A minibinder for a phage head closure protein

A phenylalanine in a loop was the most distinctive residue of the site on this target, a phage head closure protein from Lactobacillales. Nothing here was measured; every structure and outcome was computed.

Target sequence: DFRNKAEFGTYESMPNKFTGVSVPKFVSKFTLHYKPHTRTLNQQYLAISAGESESGIIVIRHNPKVVEGLAVRLNGTVYNVDKISP

Starting 78-residue binder: SPLSIAHILFRRMVRAIKSGDDSPENARKIKSLYELGKKVIAELAKTDPEMAAEALDAFDSWYNFFLAMKNGGIKPNN

Co-folded model of the target and the binder:
């Protein structure tokens, strides 16, 4: 079921005293629940990837904030949202 | 000093990340600089734990960003 949490967000520049400038950090903007690839009415497929060897599909309830180009963090691993299907 | 060495390694790692070189050789170089940086930061932590925490954060931030960027999914802001 939809018990797993996914953090959606962007990479943003954050100040860092060691560098004297900023570093790129993932900033979570909102959290949605997802389930593994099984789709029912009013749900969306998200094709996600991290690196060349890790890709997958997760399912969320339809949410207009979820657009291509976002990053999503699942269990500590950040993925790119490659494609969104209705 | 450990701090000066960490700065040198950090700058080299970020330069390699920003170079646009997507070869496996460059990826290995980035990983090596990251791992060596963590060892130097462990030494820094003995004398300056607050700066060591900042340095580790900087190394982790850029390395994790490199990993996310490697497959064309996440792109740096200019």
């Amino acid at each position: 079921d939809f018990r797993n949490k996914a953090e959606f967000g962007t990479y943003e520049s954050m100040p860092n005293k060691f560098t004297g400038v900023s570093v790129p950090k993932f900033v979570s903007k909102f959290t949605l629940h997802y389930k593994p690839h099984t789709r029912t009415l009013n749900q969306q497929y998200l094709a996600i990837s991290a690196g060349e060897s890790e890709s997958g599909i997760i399912v969320i309830r339809h949410n207009p904030k979820v657009v291509e180009g976002l990053a999503v963090r699942l269990n500590g691993t950040v993925y790119n949202v490659d494609k969104i299907s209705p | 000093s450990p701090l000066s060495i960490a700065h040198i390694l950090f700058r080299r790692m970020v330069r390699a990340i920003k170079s646009g070189d997507d070869s496996p050789e460059n990826a290995r170089k980035i990983k090596s600089l990251y791992e060596l940086g963590k060892k130097v930061i462990a030494e820094l932590a003995k004398t300056d734990p607050e700066m060591a925490a900042e340095a580790l954060d900087a190394f982790d931030s850029w390395y994790n960003f490199f990993l996310a960027m490697k497959n064309g999914g996440i792109k740096p802001n200019n």

That residue, target Phe18, lay against the binder's first and third helices. The third helix also touched target Tyr11, Asn16 and Val23 to Lys25, and was followed by a loop and a C-terminal strand. Each trial edited the baseline, the best design so far.

Trial 1 put leucine in place of Ala6 and isoleucine in place of Gly73. The predicted interface was about as good as the baseline's, and neither edit was kept. Leu6 touched target Phe18 as alanine had. In the strand, Ile73 reached target Val78, Tyr79 and Asn80, where glycine had only grazed Asn80, without evident benefit.

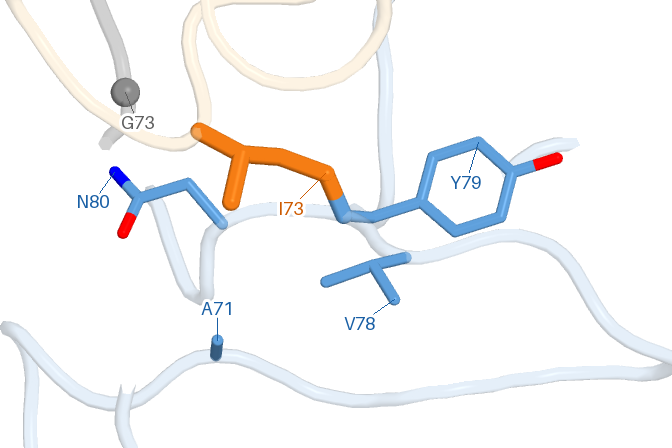
Isoleucine in place of Gly73 near target Val78, Tyr79 and Asn80, with the old residue gray, the new orange and the target's blue. Here and below, any dashes link polar atoms that lie close in one sampled model; the text follows the consensus of the predictions, so the two can differ.

Trial 2 put isoleucine in place of Phe10, histidine in place of Trp62 and glutamate in place of Phe65. One would expect far weaker binding, and the baseline stood. No reliable pose emerged. The old rings had covered target Phe18, Thr19, Val23, Pro24 and Tyr11, so lost hydrophobic packing was a plausible cause.

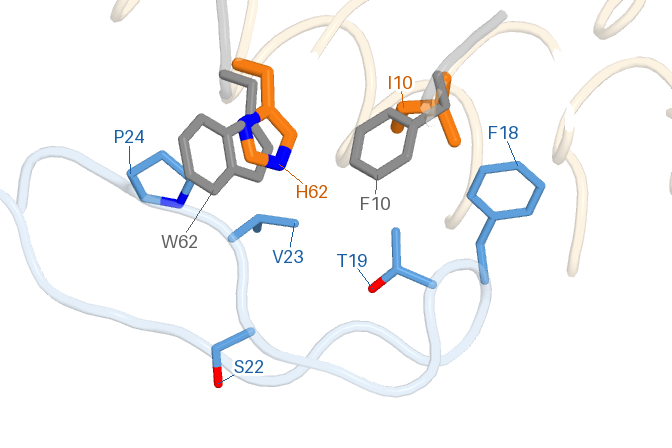
Histidine in place of Trp62 and isoleucine in place of Phe10, with target Phe18, Val23 and Pro24.

Trial 3 put aspartate in place of binder Glu54, proline in place of Asp57 and methionine in place of Ile74. The predicted effect was strongly unfavorable, and the edits were dropped. The binder could not be placed with confidence. Glu54 and Asp57 had hydrogen-bonded to target Asn16, and Asp57 had paired with target Lys25. Proline may also have distorted the third helix.

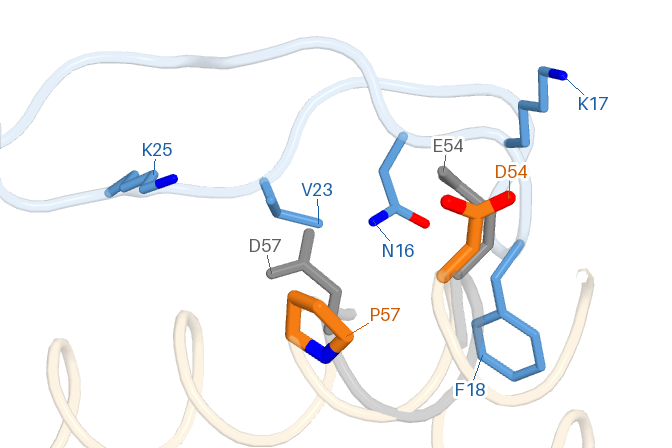
Aspartate in place of binder Glu54 and proline in place of Asp57, with target Asn16, Lys17 and Lys25.

Trial 4 put isoleucine in place of both Gly73 and Pro76. The variant won on predicted affinity and became the baseline. The pose shifted, and the strand formed backbone hydrogen bonds with target Gly56, Ile58, Ile60, Lys83 and Ser85. Pro76 had made no lasting contact, whereas Ile76 met target Phe8, Ile58, Ile60, Val66 and Val81. Ile73 had brought no gain in trial 1, suggesting that replacing proline, which lacks the amide hydrogen for strand pairing, mattered more.

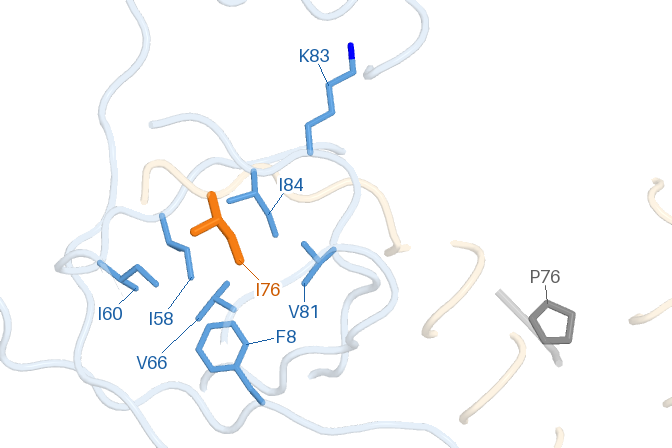
Isoleucine in place of Pro76 among target Phe8, Ile58 and Ile60, with the old binder laid onto the new pose.

Trial 5 put leucine in place of Ala58, phenylalanine in place of Trp62 and valine in place of Ile73. A large loss in affinity was computed, so the baseline remained. With no trustworthy pose, the cause was uncertain. Leucine may have crowded target Phe18, or the smaller ring may have covered target Val23 and Pro24 poorly.

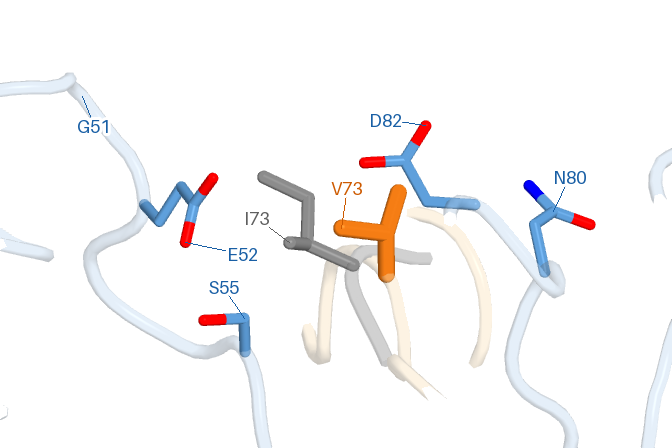
Valine in place of Ile73, with target Glu52, Ser55 and Asp82.

Trial 6 put tyrosine in place of Ile73 and phenylalanine in place of Asn77. The target was predicted to be bound about as well as by the baseline, which stayed. Phe77 added packing against target His37, Ile57 and Ser85, while position 73 lost its backbone bond to target Gly56. The changes may have cancelled.

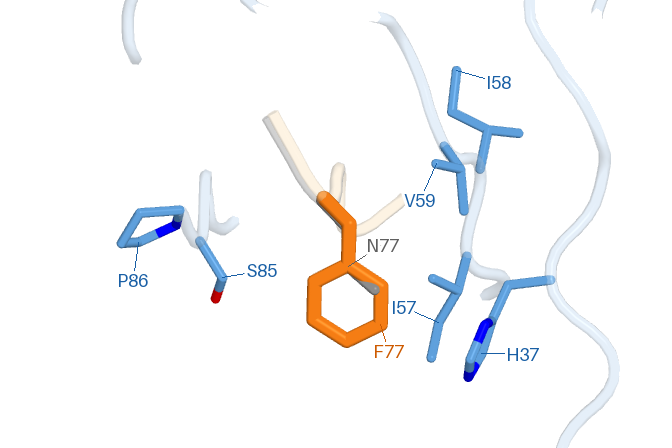
Phenylalanine in place of Asn77, with target His37, Ile57 and Val59.

Trial 7 put alanine in place of Ser61, isoleucine in place of Lys75 and glutamate in place of Asn77. The modelled interface was better, and all three edits entered the baseline. Lys75 had formed salt bridges with target Glu52 and Asp82 but sat near the like charge of target Lys83. Ile75 instead joined target Phe8, Ile58, Ile60, Val81 and Ile84, a nonpolar cluster that probably suited it. Glu77 hydrogen-bonded to target His62 and Ala61 added contact with target Pro24, so no single edit could be credited.

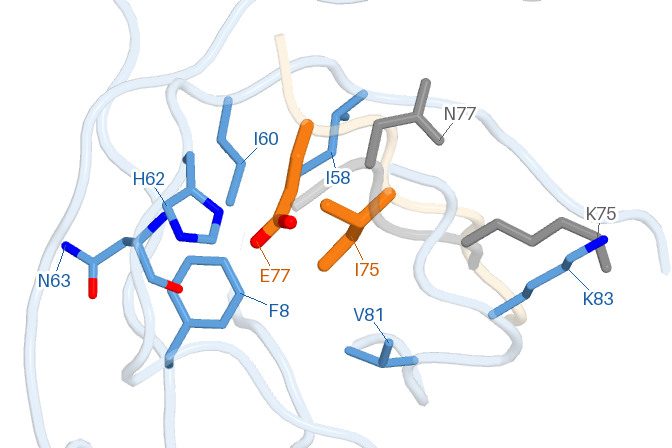
Isoleucine in place of Lys75 and glutamate in place of Asn77 near target Phe8, Ile60 and His62, with the old binder laid onto the new pose.

Trial 8 put tyrosine in place of Phe10 and aspartate in place of Asn78. One would expect about equally tight binding, and neither edit was kept. Tyr10 preserved the ring against target Phe18 and Thr19. Asp78 lost contact with target Val59 but held the backbone bond to target Ile60.

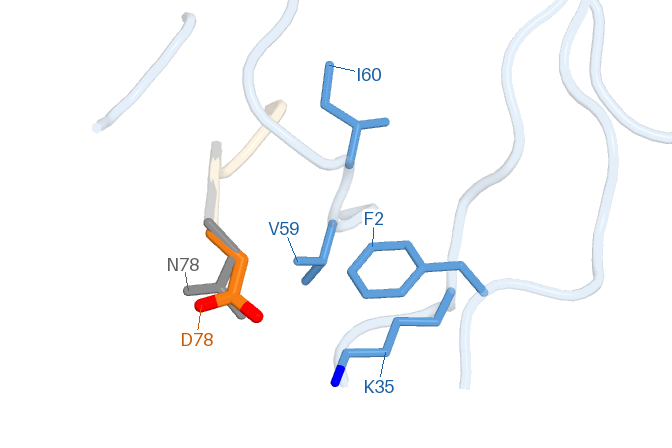
Aspartate in place of Asn78, with target Val59 and Ile60.

Trial 9 put tyrosine in place of both Ala55 and Phe65, and glutamine in place of Asn78. The computed effect was unfavorable, and the baseline held. Tyr65 and Gln78 retained the old contacts, but Tyr55 met target Thr19 instead of Phe18, which also lost binder Leu3, Ala6 and His7. The bulky ring probably disrupted the pocket between the helices.

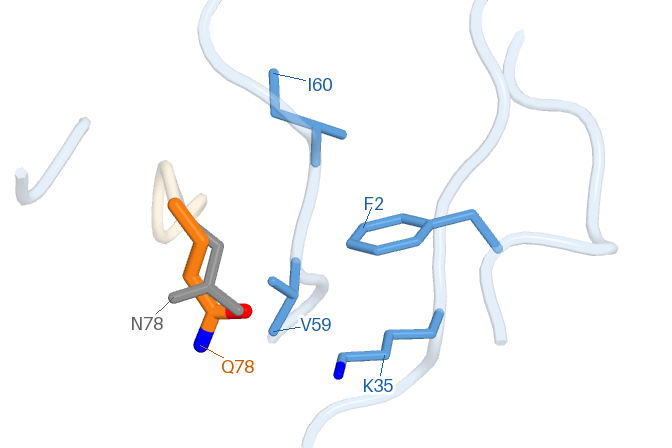
Glutamine in place of Asn78, with target Val59 and Ile60.

Trial 10 put serine in place of Ala27 and phenylalanine in place of Glu77. The variant roughly tied on predicted affinity and was set aside. Position 27, in the second helix, had no steady target contact either way. Phe77 gave up the hydrogen bond to target His62 and reached target Val66, apparently an even trade.

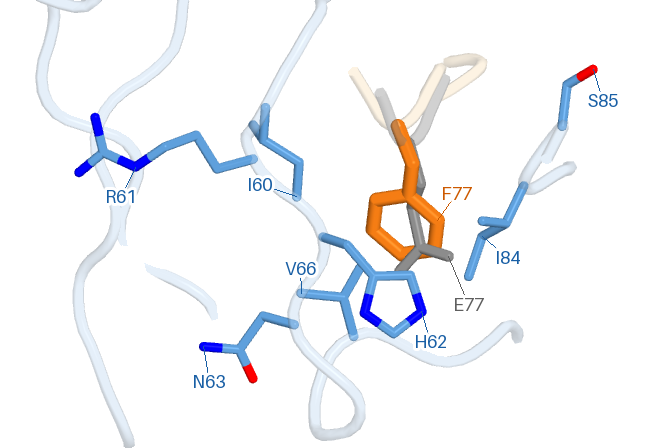
Phenylalanine in place of Glu77, with target Ile60, His62 and Val66.

Trial 11 put leucine in place of Ala68, threonine in place of Ile75 and alanine in place of Asn78. A loss in affinity was predicted, and nothing carried forward. Leu68 lacked alanine's backbone bond to target Asn80, and Ala78 switched backbone partners. Smaller, more polar Thr75 left the target's hydrophobic cluster, which plausibly unsettled the strand.

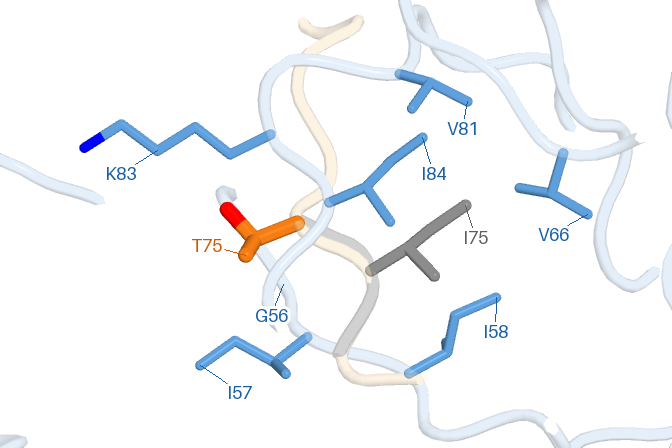
Threonine in place of Ile75, with target Gly56, Ile58 and Lys83.

Trial 12 put glutamate in place of Met51 and lysine in place of Asn71. The target was expected to be bound about as well as before, leaving the baseline unchanged. Glu51 only brushed target Phe18, suggesting that methionine's packing there was dispensable. In the loop, Lys71 kept the backbone bond to target Asn80.

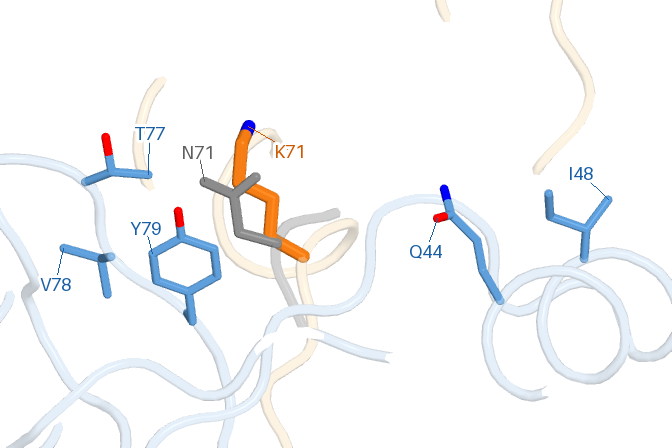
Lysine in place of Asn71, with target Thr77 and Tyr79.

Trial 13 put leucine in place of Ile73 and phenylalanine in place of Ile74. The predicted interface roughly equalled that of the baseline, which was retained. Leu73 exchanged target Val81 for Val72 and Leu74, and Phe74 reached target Ile57 and Asp82. Both kept their backbone bonds, which perhaps mattered more than side-chain shape.

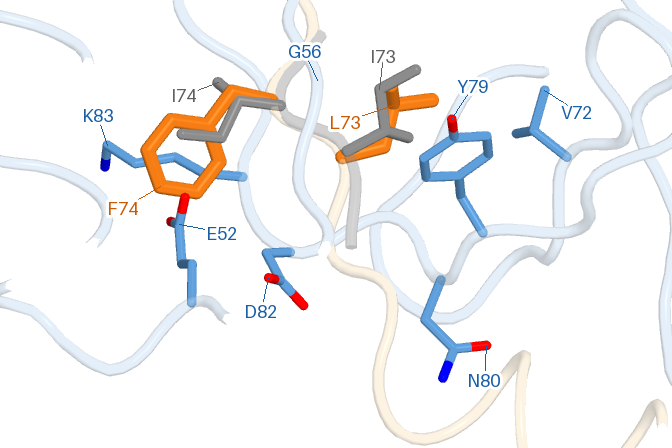
Leucine in place of Ile73 and phenylalanine in place of Ile74, with target Val72, Tyr79 and Lys83.

Trial 14 put tyrosine in place of Phe10, methionine in place of Phe65 and lysine in place of Ile75. One would expect weaker binding, and the edits were discarded. Tyr10 and Met65 kept the same partners, but Lys75 left the cluster around target Phe8 and the strand's pairing shifted. The cost of burying a charge was a likely explanation.

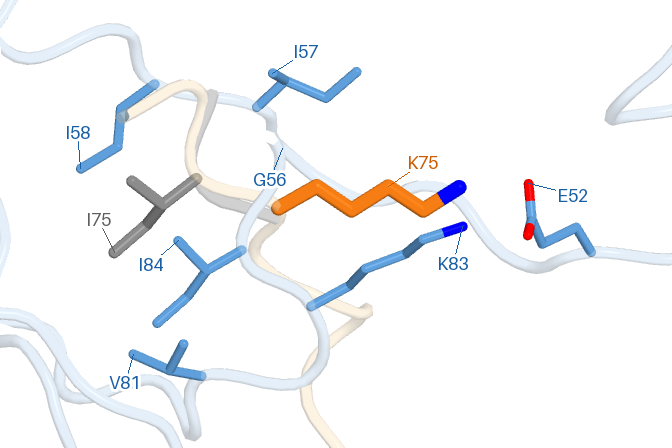
Lysine in place of Ile75, with target Gly56, Ile57 and Ile58.

Trial 15 put glutamine in place of binder Glu54, valine in place of Gly72 and aspartate in place of Ile74. The predicted effect was about neutral, and the baseline stayed. Gln54 lost one hydrogen bond to target Asn16, while Val72 added a backbone bond to target Glu54. Asp74 stayed paired with the target strand, and its new bond to target Lys83 may have offset repulsion from target Asp82.

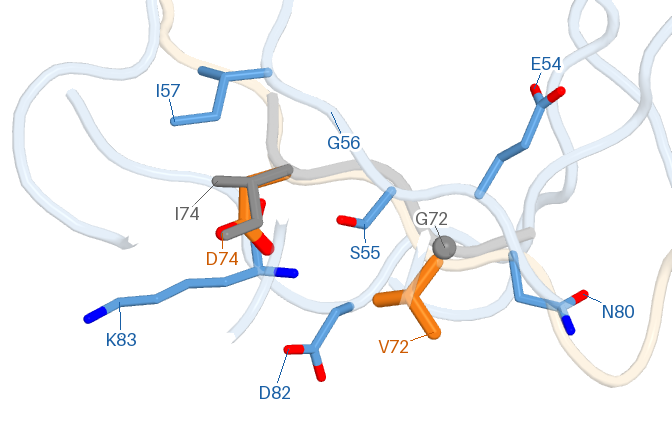
Aspartate in place of Ile74 and valine in place of Gly72, with target Gly56, Asp82 and Lys83.

Trial 16 put valine in place of Ile73 and glycine in place of Asn78. The variant about tied on computed affinity and was not adopted. The smaller residues shed packing against target Ile58, Val59 and Val81 but kept their backbone bonds, which seemed sufficient.

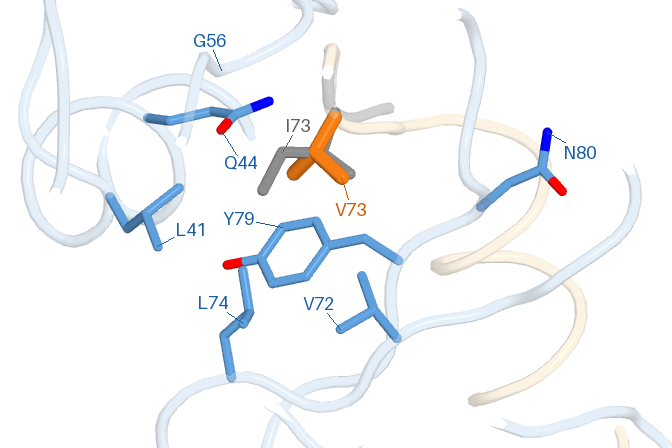
Valine in place of Ile73, with target Gly56, Tyr79 and Asn80.

Trial 17 put alanine in place of Asp57 and leucine in place of Ala68. A large loss in affinity was predicted, and the baseline stood. Ala57 lost both the hydrogen bond to target Asn16 and the salt bridge to target Lys25. Leu68 made the same contacts as in the milder loss of trial 11, which pointed to the missing carboxylate without isolating it.

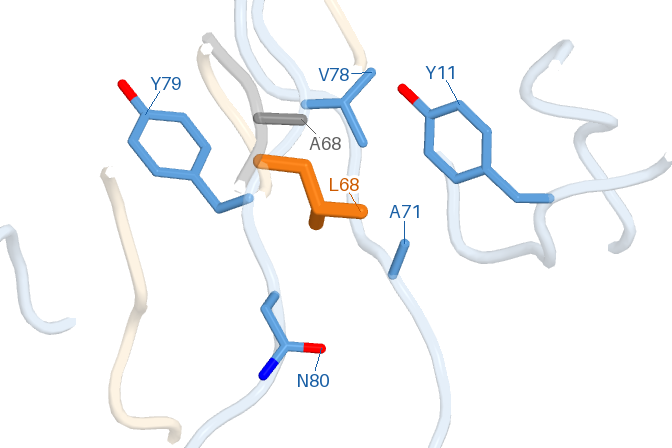
Leucine in place of Ala68, with target Tyr11, Val78 and Asn80.

Trial 18 put asparagine in place of Ala68 and lysine in place of both Asn71 and Gly72. The target was predicted to be bound better than by the baseline, and the edits were kept. Lys71 formed a salt bridge with target Glu54, and Lys72 lay against target Asp82. Asn68 touched only target Val78, while binder Met69 took up a backbone bond to target Asn80. Positive charge probably suited this acidic patch, though Lys71 had brought no gain in trial 12, so the combination may have mattered.

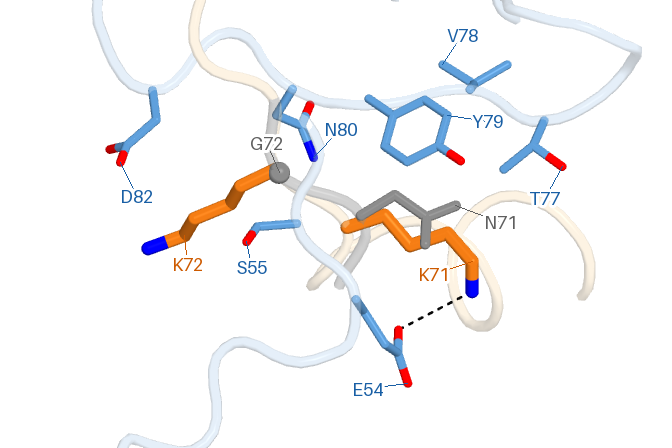
Lysine in place of Asn71 and Gly72, with target Glu54, Asn80 and Asp82.

The best design combined the edits of trials 4, 7 and 18. Its interface was modelled with confidence and predicted to be far better than that of the start.

Final sequence: SPLSIAHILFRRMVRAIKSGDDSPENARKIKSLYELGKKVIAELAKTDPEMAAEALDAFDAWYNFFLNMKKKIIIIEN

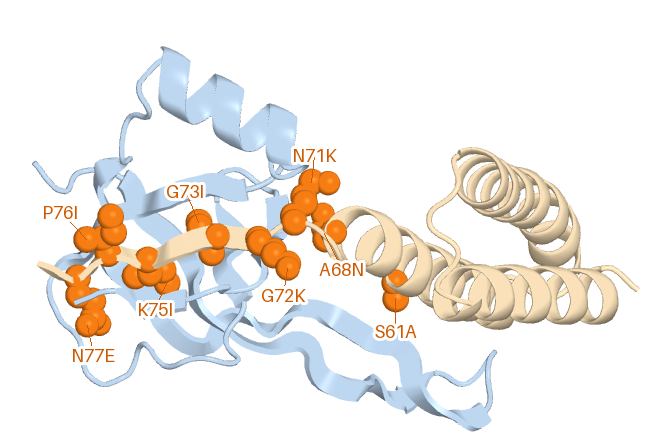
The whole final complex, with the target pale blue, the binder pale orange and side chains that differ from the start as orange spheres.

The predictions favored a binder that held two parts of this target. At the first, helices enclosed target Phe18, with small Ala55 leaving room for it. Large hydrophobic side chains at binder positions 10, 62 and 65 covered that ring and target Val23, Pro24 and Tyr11, while acidic Asp57 engaged target Asn16 and Lys25.

At the second, they favored a binder strand paired with target Gly56 to His62 and Asn80 to Ser85, with Ile75 in the hydrophobic cluster, isoleucine at 76, and lysines at 71 and 72 beside the target's acidic residues. Binder positions 73, 74, 77 and 78 tolerated variety. The changes to avoid, all judged from combined edits, were proline at 57 or 76, bulk at 55 or 58, loss of the acid at 57, smaller or polar replacements for Trp62, and a polar or charged residue at 75.